# Fitting a minibinder to an aromatic surface on a Bacillales lipoprotein

How can a small helical protein cover exposed aromatic rings while accommodating the polar groups between them? This site on a host cell surface-exposed lipoprotein from Bacillales poses that problem, mixing phenylalanines, tyrosines and methionines with glutamines and acidic side chains.

Target sequence: MKVPDSHYPKVLTWWGSGTFFTNSTVSQKQAVAMAEQYLSFMAFSKSGLIDQLEFEGFSTEDATYGVENISVDWQEQAVTKAEEYLDFMAFSRQGLIDQLVFEGFSKEHAAYAASQVGL

Starting binder sequence: DEEEVEILKRVVEREIEKIKKVFDSPEAQKVIEDLQKQLEEAKSPREALSVEKLMIAIVFAFQEAKREKQ

The predicted pose of the binder on its target:
């Protein structure tokens, strides 16, 4: 959680909320925002994005919340990632599936993605 | 922009740490450490993406070697 040192809201952040279990709530909102930010730059598997948020310092609970509370078609993410890979280098069908599974996509989503890109 | 570079470098950094745990031979470790050095030196989104592309090619090669053992 990053708050600018030079600017604190007059409404007293934690203290304005009252009865919430506030750290989880604020952190969960930040996890959602950060998940959306990462997806704006590239495709991710669901587990890969959770792992990325954990790398950024979120707890497993908050990272999972962030990723589960965005509207994402994870099968289509696999297709997008497959397209990114084929922009970079050639793959056999199995090679692409293995690469996608390494990135955390399910075998089912990886197979679907390979078929969608013509492999 | 500088935010884009930092975001990309954070993504690639995590991916490198992941492959470091999966591919633990001395040869793999040397290649992976080289990737980490190149990432630290990256100053643009293009440079960070170049490191990611090299990493993807290396992962592909390691996975091919793994399949040949089986």
């Amino acid at each position: 959680m990053k708050v600018p040192d030079s600017h604190y809201p007059k409404v007293l952040t934690w203290w304005g909320s009252g009865t919430f279990f506030t750290n989880s709530t604020v952190s969960q909102k930040q996890a959602v925002a950060m998940a959306e930010q990462y997806l704006s730059f590239m495709a991710f598997s669901k587990s890969g994005l959770i792992d990325q948020l954990e790398f950024e310092g979120f707890s497993t609970e908050d990272a999972t919340y962030g990723v589960e509370n965005i509207s994402v078609d994870w099968q289509e993410q696999a297709v997008t990632k497959a397209e990114e890979y084929l922009d970079f280098m050639a793959f056999s069908r199995q090679g692409l599936i293995d690469q996608l599974v390494f990135e955390g996509f399910s075998k089912e989503h990886a197979a679907y993605a390979a078929s969608q890109v013509g492999l | 922009d500088e935010e884009e570079v930092e975001i990309l470098k954070r993504v690639v950094e995590r991916e490198i740490e992941k492959i470091k745990k999966v591919f633990d031979s001395p040869e793999a470790q040397k290649v992976i450490e080289d990737l980490q050095k190149q990432l630290e030196e990256a100053k643009s989104p293009r440079e960070a993406l170049s490191v990611e592309k090299l990493m993807i090619a290396i992962v592909f090669a390691f996975q091919e070697a793994k399949r040949e053992k089986q």

The 70-residue binder meets the target mainly through its first and third helices. Each design alters the parent, meaning the best design so far. All structures are models, and every statement about binding is a prediction computed from them rather than a measurement.

## Ile7Leu

What does Ile7Leu, in the binder's first helix, do? Computed binding stays about level, so the parent stands. Leucine lies against the target's Gln37, Tyr38 and Phe41 just as isoleucine does, suggesting that this patch accepts either branching pattern.

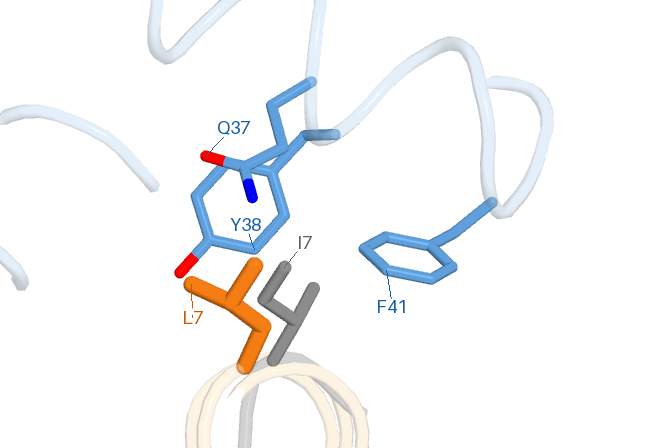
Ile7Leu beside Gln37, Tyr38 and Phe41, with the old side chain gray, the new one orange and target residues blue. These views use one predicted model apiece and draw its polar contacts as dashes; the text follows the consensus of the predictions, so the two can differ.

## Arg10Tyr/Phe60Leu

How does Arg10Tyr/Phe60Leu fare? It scores far below the parent and is dropped. In the parent, Arg10 forms a salt bridge with the target's Glu56 and touches Phe55, while Phe60 covers the target's Met89 and Phe91. The variant cannot be placed reliably on the target, so its contacts are unknown and neither replacement can be singled out.

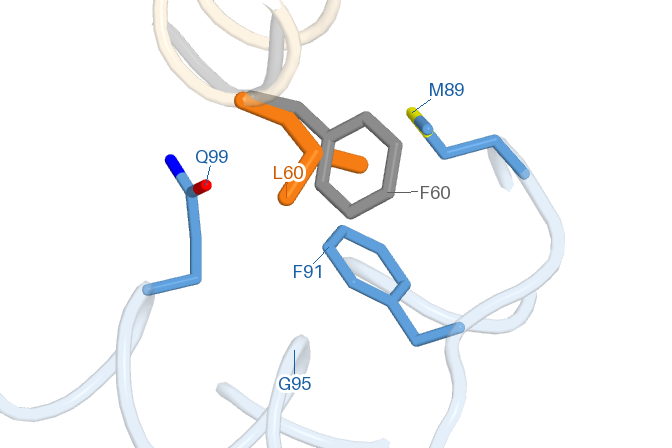
Phe60Leu, overlaid on the parent's pose, near the target's Met89, Phe91, Gly95 and Gln99.

## Ile19Met/Ile56Met

What follows from Ile19Met/Ile56Met? Predicted binding hardly moves, and the parent remains. Met19 only grazes the target's Phe102, which isoleucine rests against. Met56 keeps the target's Tyr85 but trades Phe88 for contact with Glu103 and a backbone hydrogen bond to Gln99. Gains and losses may roughly cancel.

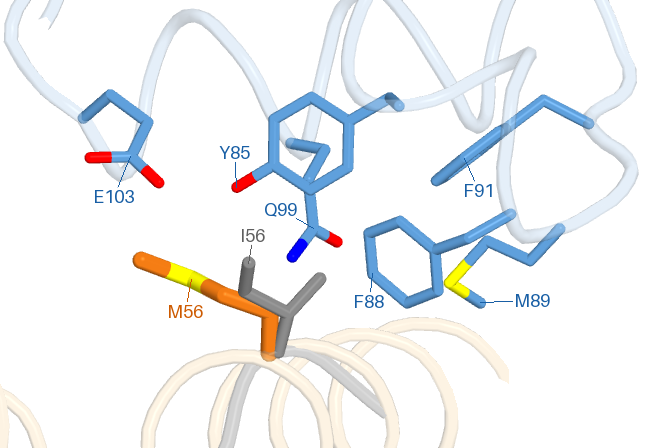
Ile56Met among the target's Tyr85, Phe88, Met89, Phe91, Gln99 and Glu103.

## Ile56Val/Phe60Val

What about Ile56Val/Phe60Val, both in the third helix? This design is predicted to bind more tightly and becomes the parent. Val56 retains the target's Tyr85 and Phe88, while Val60 keeps Phe91 but leaves Met89. The binder's Glu52 now reaches Phe88, although its Gln63 loses a hydrogen bond to the backbone of the target's Asp98. Smaller side chains may let the helix settle better against the rings, but the credit belongs to the pair.

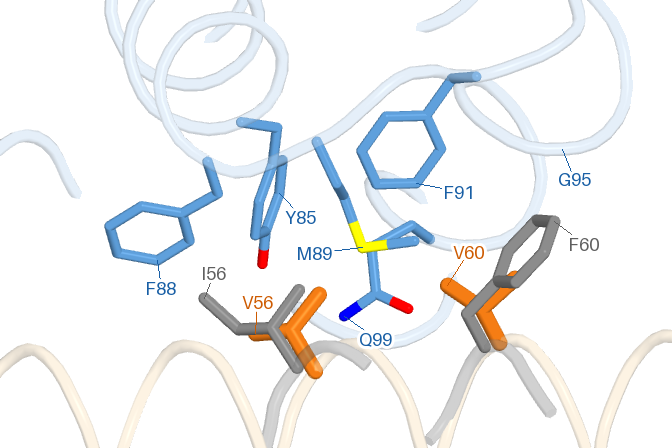
Ile56Val/Phe60Val with the target's Tyr85, Phe88, Met89, Phe91, Gly95 and Gln99.

## Leu8Val

How does Leu8Val affect the first helix's binding? Computed binding goes down, so leucine stays. Both side chains merely brush the target's Met42, and the contacts do not explain the loss. Valine's lower helix propensity, or altered packing within the binder, might contribute.

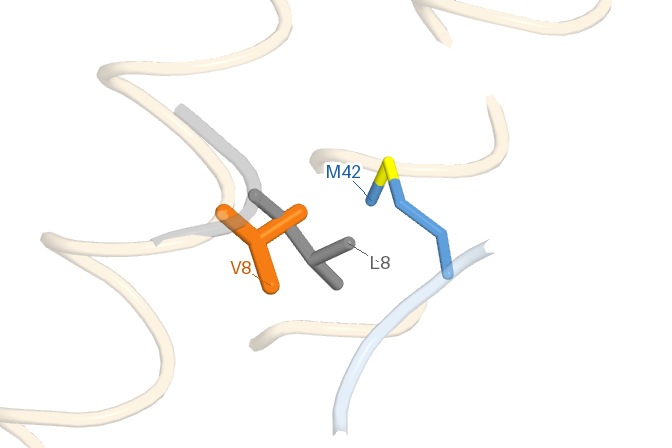
Leu8Val beside the target's Met42.

## Ile7Tyr/Lys53Pro

Where does Ile7Tyr/Lys53Pro land? It is predicted to weaken binding greatly and is discarded. Tyr7 meets the same three target residues as isoleucine. Pro53 still touches the target's Phe88 but lacks lysine's hydrogen bond to that residue's backbone. Proline could disturb the third helix, and tyrosine could crowd its patch; their effects are not separated.

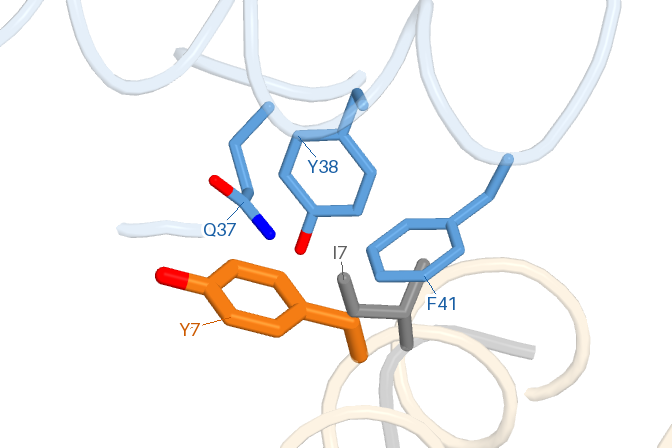
Ile7Tyr against the target's Gln37, Tyr38 and Phe41.

## Glu4Leu/Val56Met

What comes of Glu4Leu/Val56Met? Computed binding falls sharply, and neither replacement is kept. Leu4 stays on the target's Phe41 and Met56 on Tyr85 and Phe88, while the binder's Glu52 loses Phe88. These modest shifts hardly explain so large a drop. Methionine at 56 appears in an earlier neutral pair, so any penalty from it may depend on its surroundings.

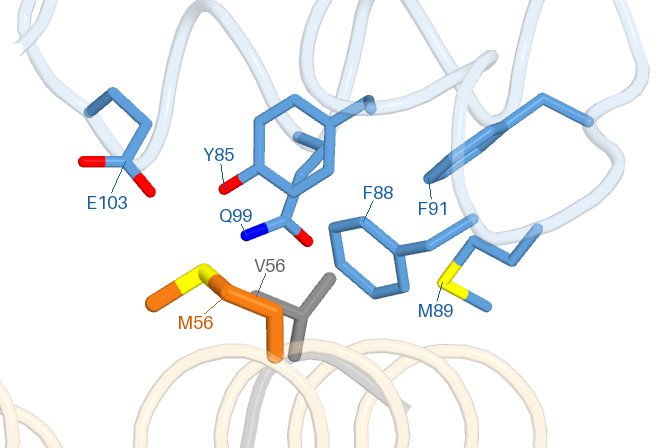
Val56Met near the target's Tyr85, Phe88, Met89, Phe91, Gln99 and Glu103.

## Glu4Lys

What happens when Glu4Lys reverses a charge? The design scores about level with the parent, which stays. Lysine leans on the target's Phe41 as glutamate does. The contact probably uses the side chain's carbon stem, making the sign of the charge unimportant.

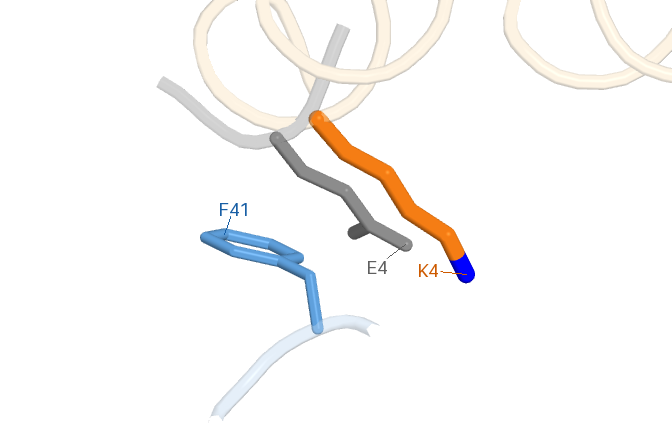
Glu4Lys next to the target's Phe41.

## Arg10Ser

What is the effect of Arg10Ser? It is predicted to strengthen binding and is carried forward. Arginine lies across the target's Phe55 and Glu56, with a salt bridge to Glu56 and a backbone hydrogen bond to Gln52. Serine gives up the packing and salt bridge but hydrogen-bonds to Tyr38, Gln52 and Glu56. A small hydroxyl group seems to fit this polar cluster better than a long, flexible cation.

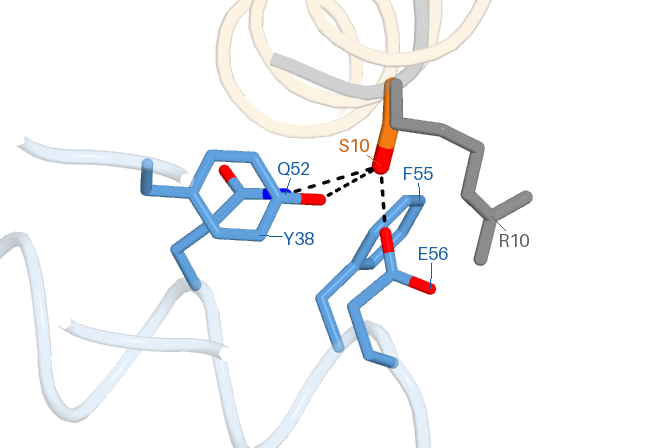
Arg10Ser among the target's Tyr38, Gln52, Phe55 and Glu56.

## Ile19Leu/Arg67Asn

How does Ile19Leu/Arg67Asn compare with the parent? It is predicted to bind more weakly and is set aside. Leu19 preserves contact with the target's Phe102. Asn67, short and neutral, finds no lasting partner, whereas arginine forms a salt bridge with the target's Asp98. Losing that bridge is a plausible cause, though leucine may also contribute.

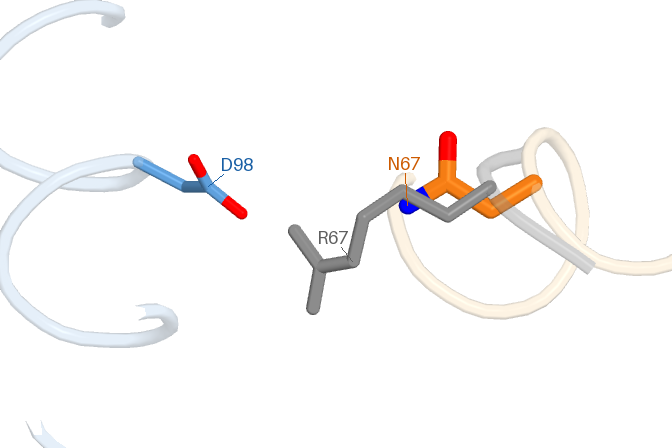
Arg67Asn near the target's Asp98.

## Glu4Gln/Lys53Phe

What does Glu4Gln/Lys53Phe bring? It scores below the parent, which is retained. Gln4 and Phe53 keep their respective target partners, Phe41 and Phe88. Elsewhere, the binder's Glu52, Val60 and Gln63 lose contact with Phe88, Met89 and Phe102, respectively. The new ring may shift the third helix, but it is not tested alone.

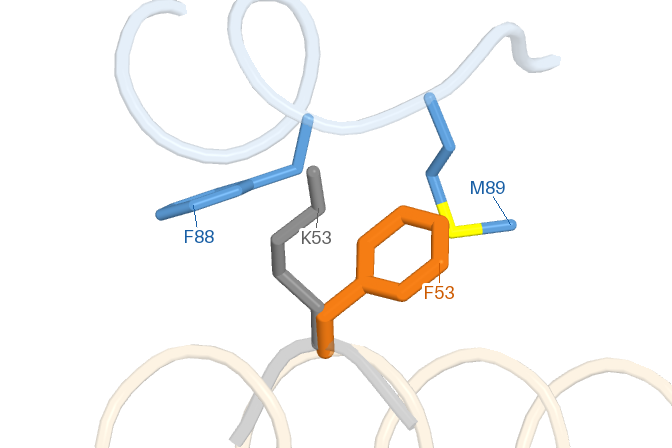
Lys53Phe beside the target's Phe88 and Met89.

## Val59Asn/Gln63Leu

What results from Val59Asn/Gln63Leu? Computed binding goes up, and this design takes over as parent. Asn59 keeps valine's contact with the target's Phe102 and adds a hydrogen bond to Gln99. Leu63 touches Asp98 as well as Phe102. The binder's Val60 gains Gln99, while its Phe23 loses Phe102. Together, the replacements appear to match an amide with an amide and a greasy side chain with a ring.

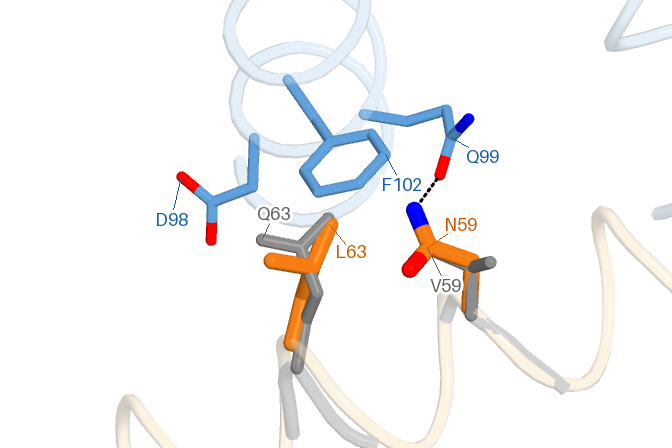
Val59Asn/Gln63Leu with the target's Asp98, Gln99 and Phe102.

## Val11Pro/Glu15Phe

How does the binder respond to Val11Pro/Glu15Phe? It is predicted to bind far more weakly, so the parent stands. Pro11 adds the target's Phe44 and Gln52 to valine's partners, Tyr38 and Met42. Phe15 removes a negative charge near the target's Glu103 and rests on Phe102 and Glu103. Yet the binder's Glu3, Val22 and Val60 lose contacts. Proline may distort the first helix enough to outweigh the local gains, though phenylalanine cannot be cleared.

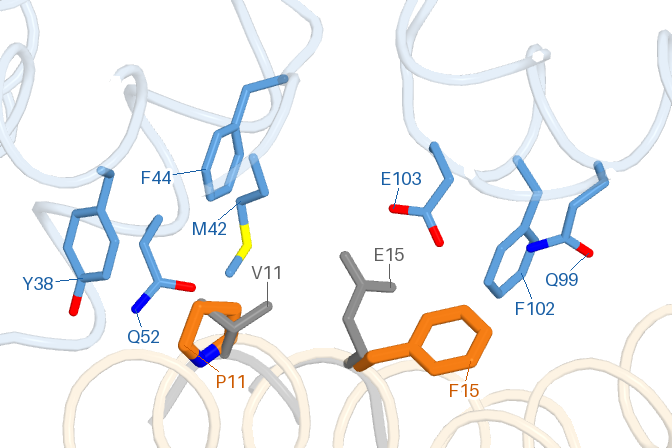
Val11Pro/Glu15Phe near the target's Tyr38, Met42, Phe44, Gln52, Gln99, Phe102 and Glu103.

## Arg14Phe/Glu52Trp

What do the rings of Arg14Phe/Glu52Trp do? Computed binding is essentially unchanged, and the pair is not adopted. Phe14 keeps arginine's packing against the target's Asp51, Gln52 and Phe55 but loses the hydrogen bond to Gln52. The binder's Trp52 extends beyond the target's Phe88 to Met42 and Tyr85. Its Lys18 exchanges a hydrogen bond to Phe102's backbone for a salt bridge with Glu103. These trades may offset one another.

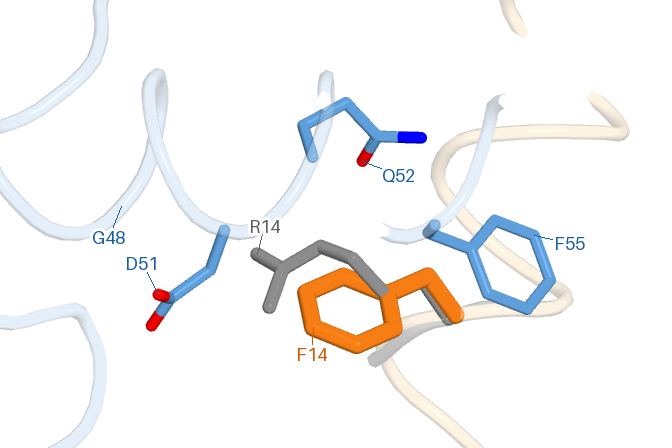
Arg14Phe beside the target's Gly48, Asp51, Gln52 and Phe55.

## Val11Ile

What difference does Val11Ile make? It scores much like the parent, so valine remains. Isoleucine keeps the target's Tyr38 and Met42 and reaches Phe44, but the binder's Leu49 and Glu52 lose the target's Phe88. There seems to be room for the extra carbon, with no net reward.

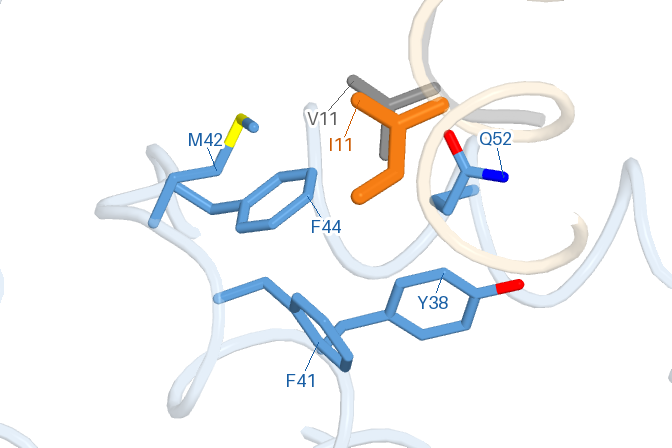
Val11Ile among the target's Tyr38, Phe41, Met42, Phe44 and Gln52.

## Val11Leu/Glu52Tyr

How does Val11Leu/Glu52Tyr turn out? Predicted binding holds steady, and the parent stays. Leu11 also reaches the target's Phe44. The binder's Tyr52 keeps the target's Phe88, adds Met42 and hydrogen-bonds to Lys81, while its Leu49 loses Phe88. Again, extra contacts from larger side chains bring no clear predicted gain.

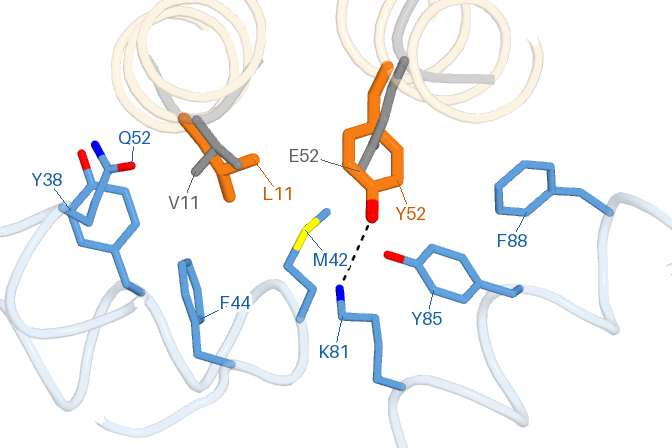
Val11Leu/Glu52Tyr with the target's Tyr38, Met42, Phe44, Gln52, Lys81, Tyr85 and Phe88.

## Glu13Lys/Lys53Glu

What follows the charge reversals of Glu13Lys/Lys53Glu? Computed binding barely differs, and neither is retained. Lys13 still lies on the target's Phe55 and Glu53 on Phe88, while the binder's Arg14 gains a salt bridge with the target's Asp51. As at position 4, the carbon stems may matter more than the charges.

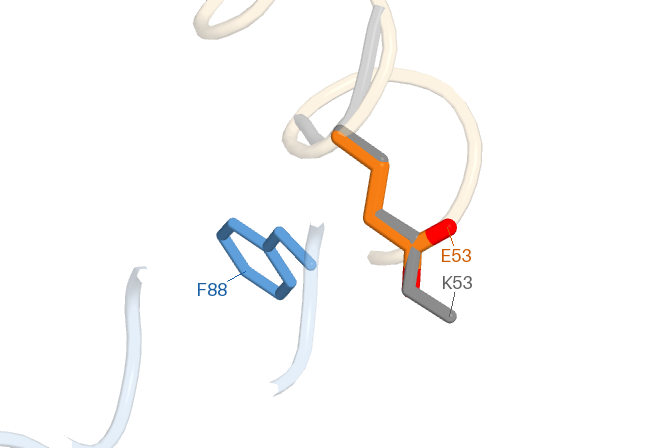
Lys53Glu against the target's Phe88.

## The resulting design

The best design carries Arg10Ser/Ile56Val/Val59Asn/Phe60Val/Gln63Leu. It scores far above the starting binder, and its interface is modelled with confidence.

Final binder sequence: DEEEVEILKSVVEREIEKIKKVFDSPEAQKVIEDLQKQLEEAKSPREALSVEKLMVAINVAFLEAKREKQ

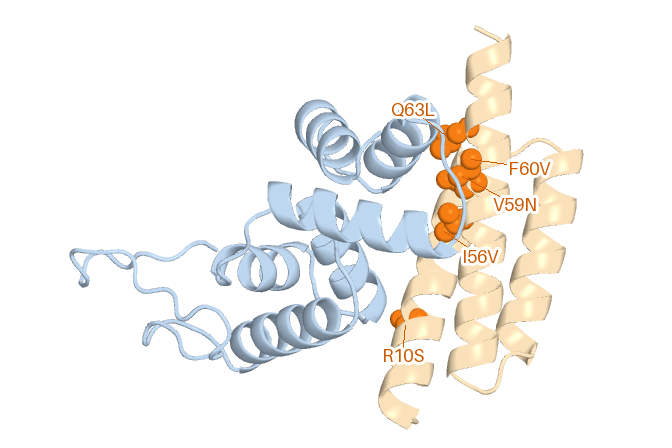
The whole final complex, with the target pale blue, the binder pale orange and side chains that differ from the start as orange spheres.

## What this target wants

The predictions favor modest aliphatic side chains against the target's rings. On the binder's first helix, isoleucine or leucine at 7 covers the target's Tyr38 and Phe41, and valine, isoleucine or leucine at 11 meets Tyr38 and Met42. On the third, valines at 56 and 60 are favored together against Tyr85, Phe88, Met89 and Phe91. The binder's Lys18, Ile19, Val22, Asn59 and Leu63 surround the target's Phe102.

Well-placed polar groups complete the modelled interface. The clearest individual gain is serine at binder position 10, facing the target's Tyr38, Gln52 and Glu56. Asparagine at 59, favored alongside leucine at 63, bonds to the target's Gln99, and arginine at 67 appears worth keeping for its bridge to Asp98. Charge seems flexible at binder position 4, and at 13 and 53 when reversed together.

The predictions argue against shortening the binder's Leu8 to valine and, less directly, against proline in either contact helix. Added aromatic rings appear only in neutral or lower-scoring pairs, so the models give no support to answering this aromatic surface with more bulk.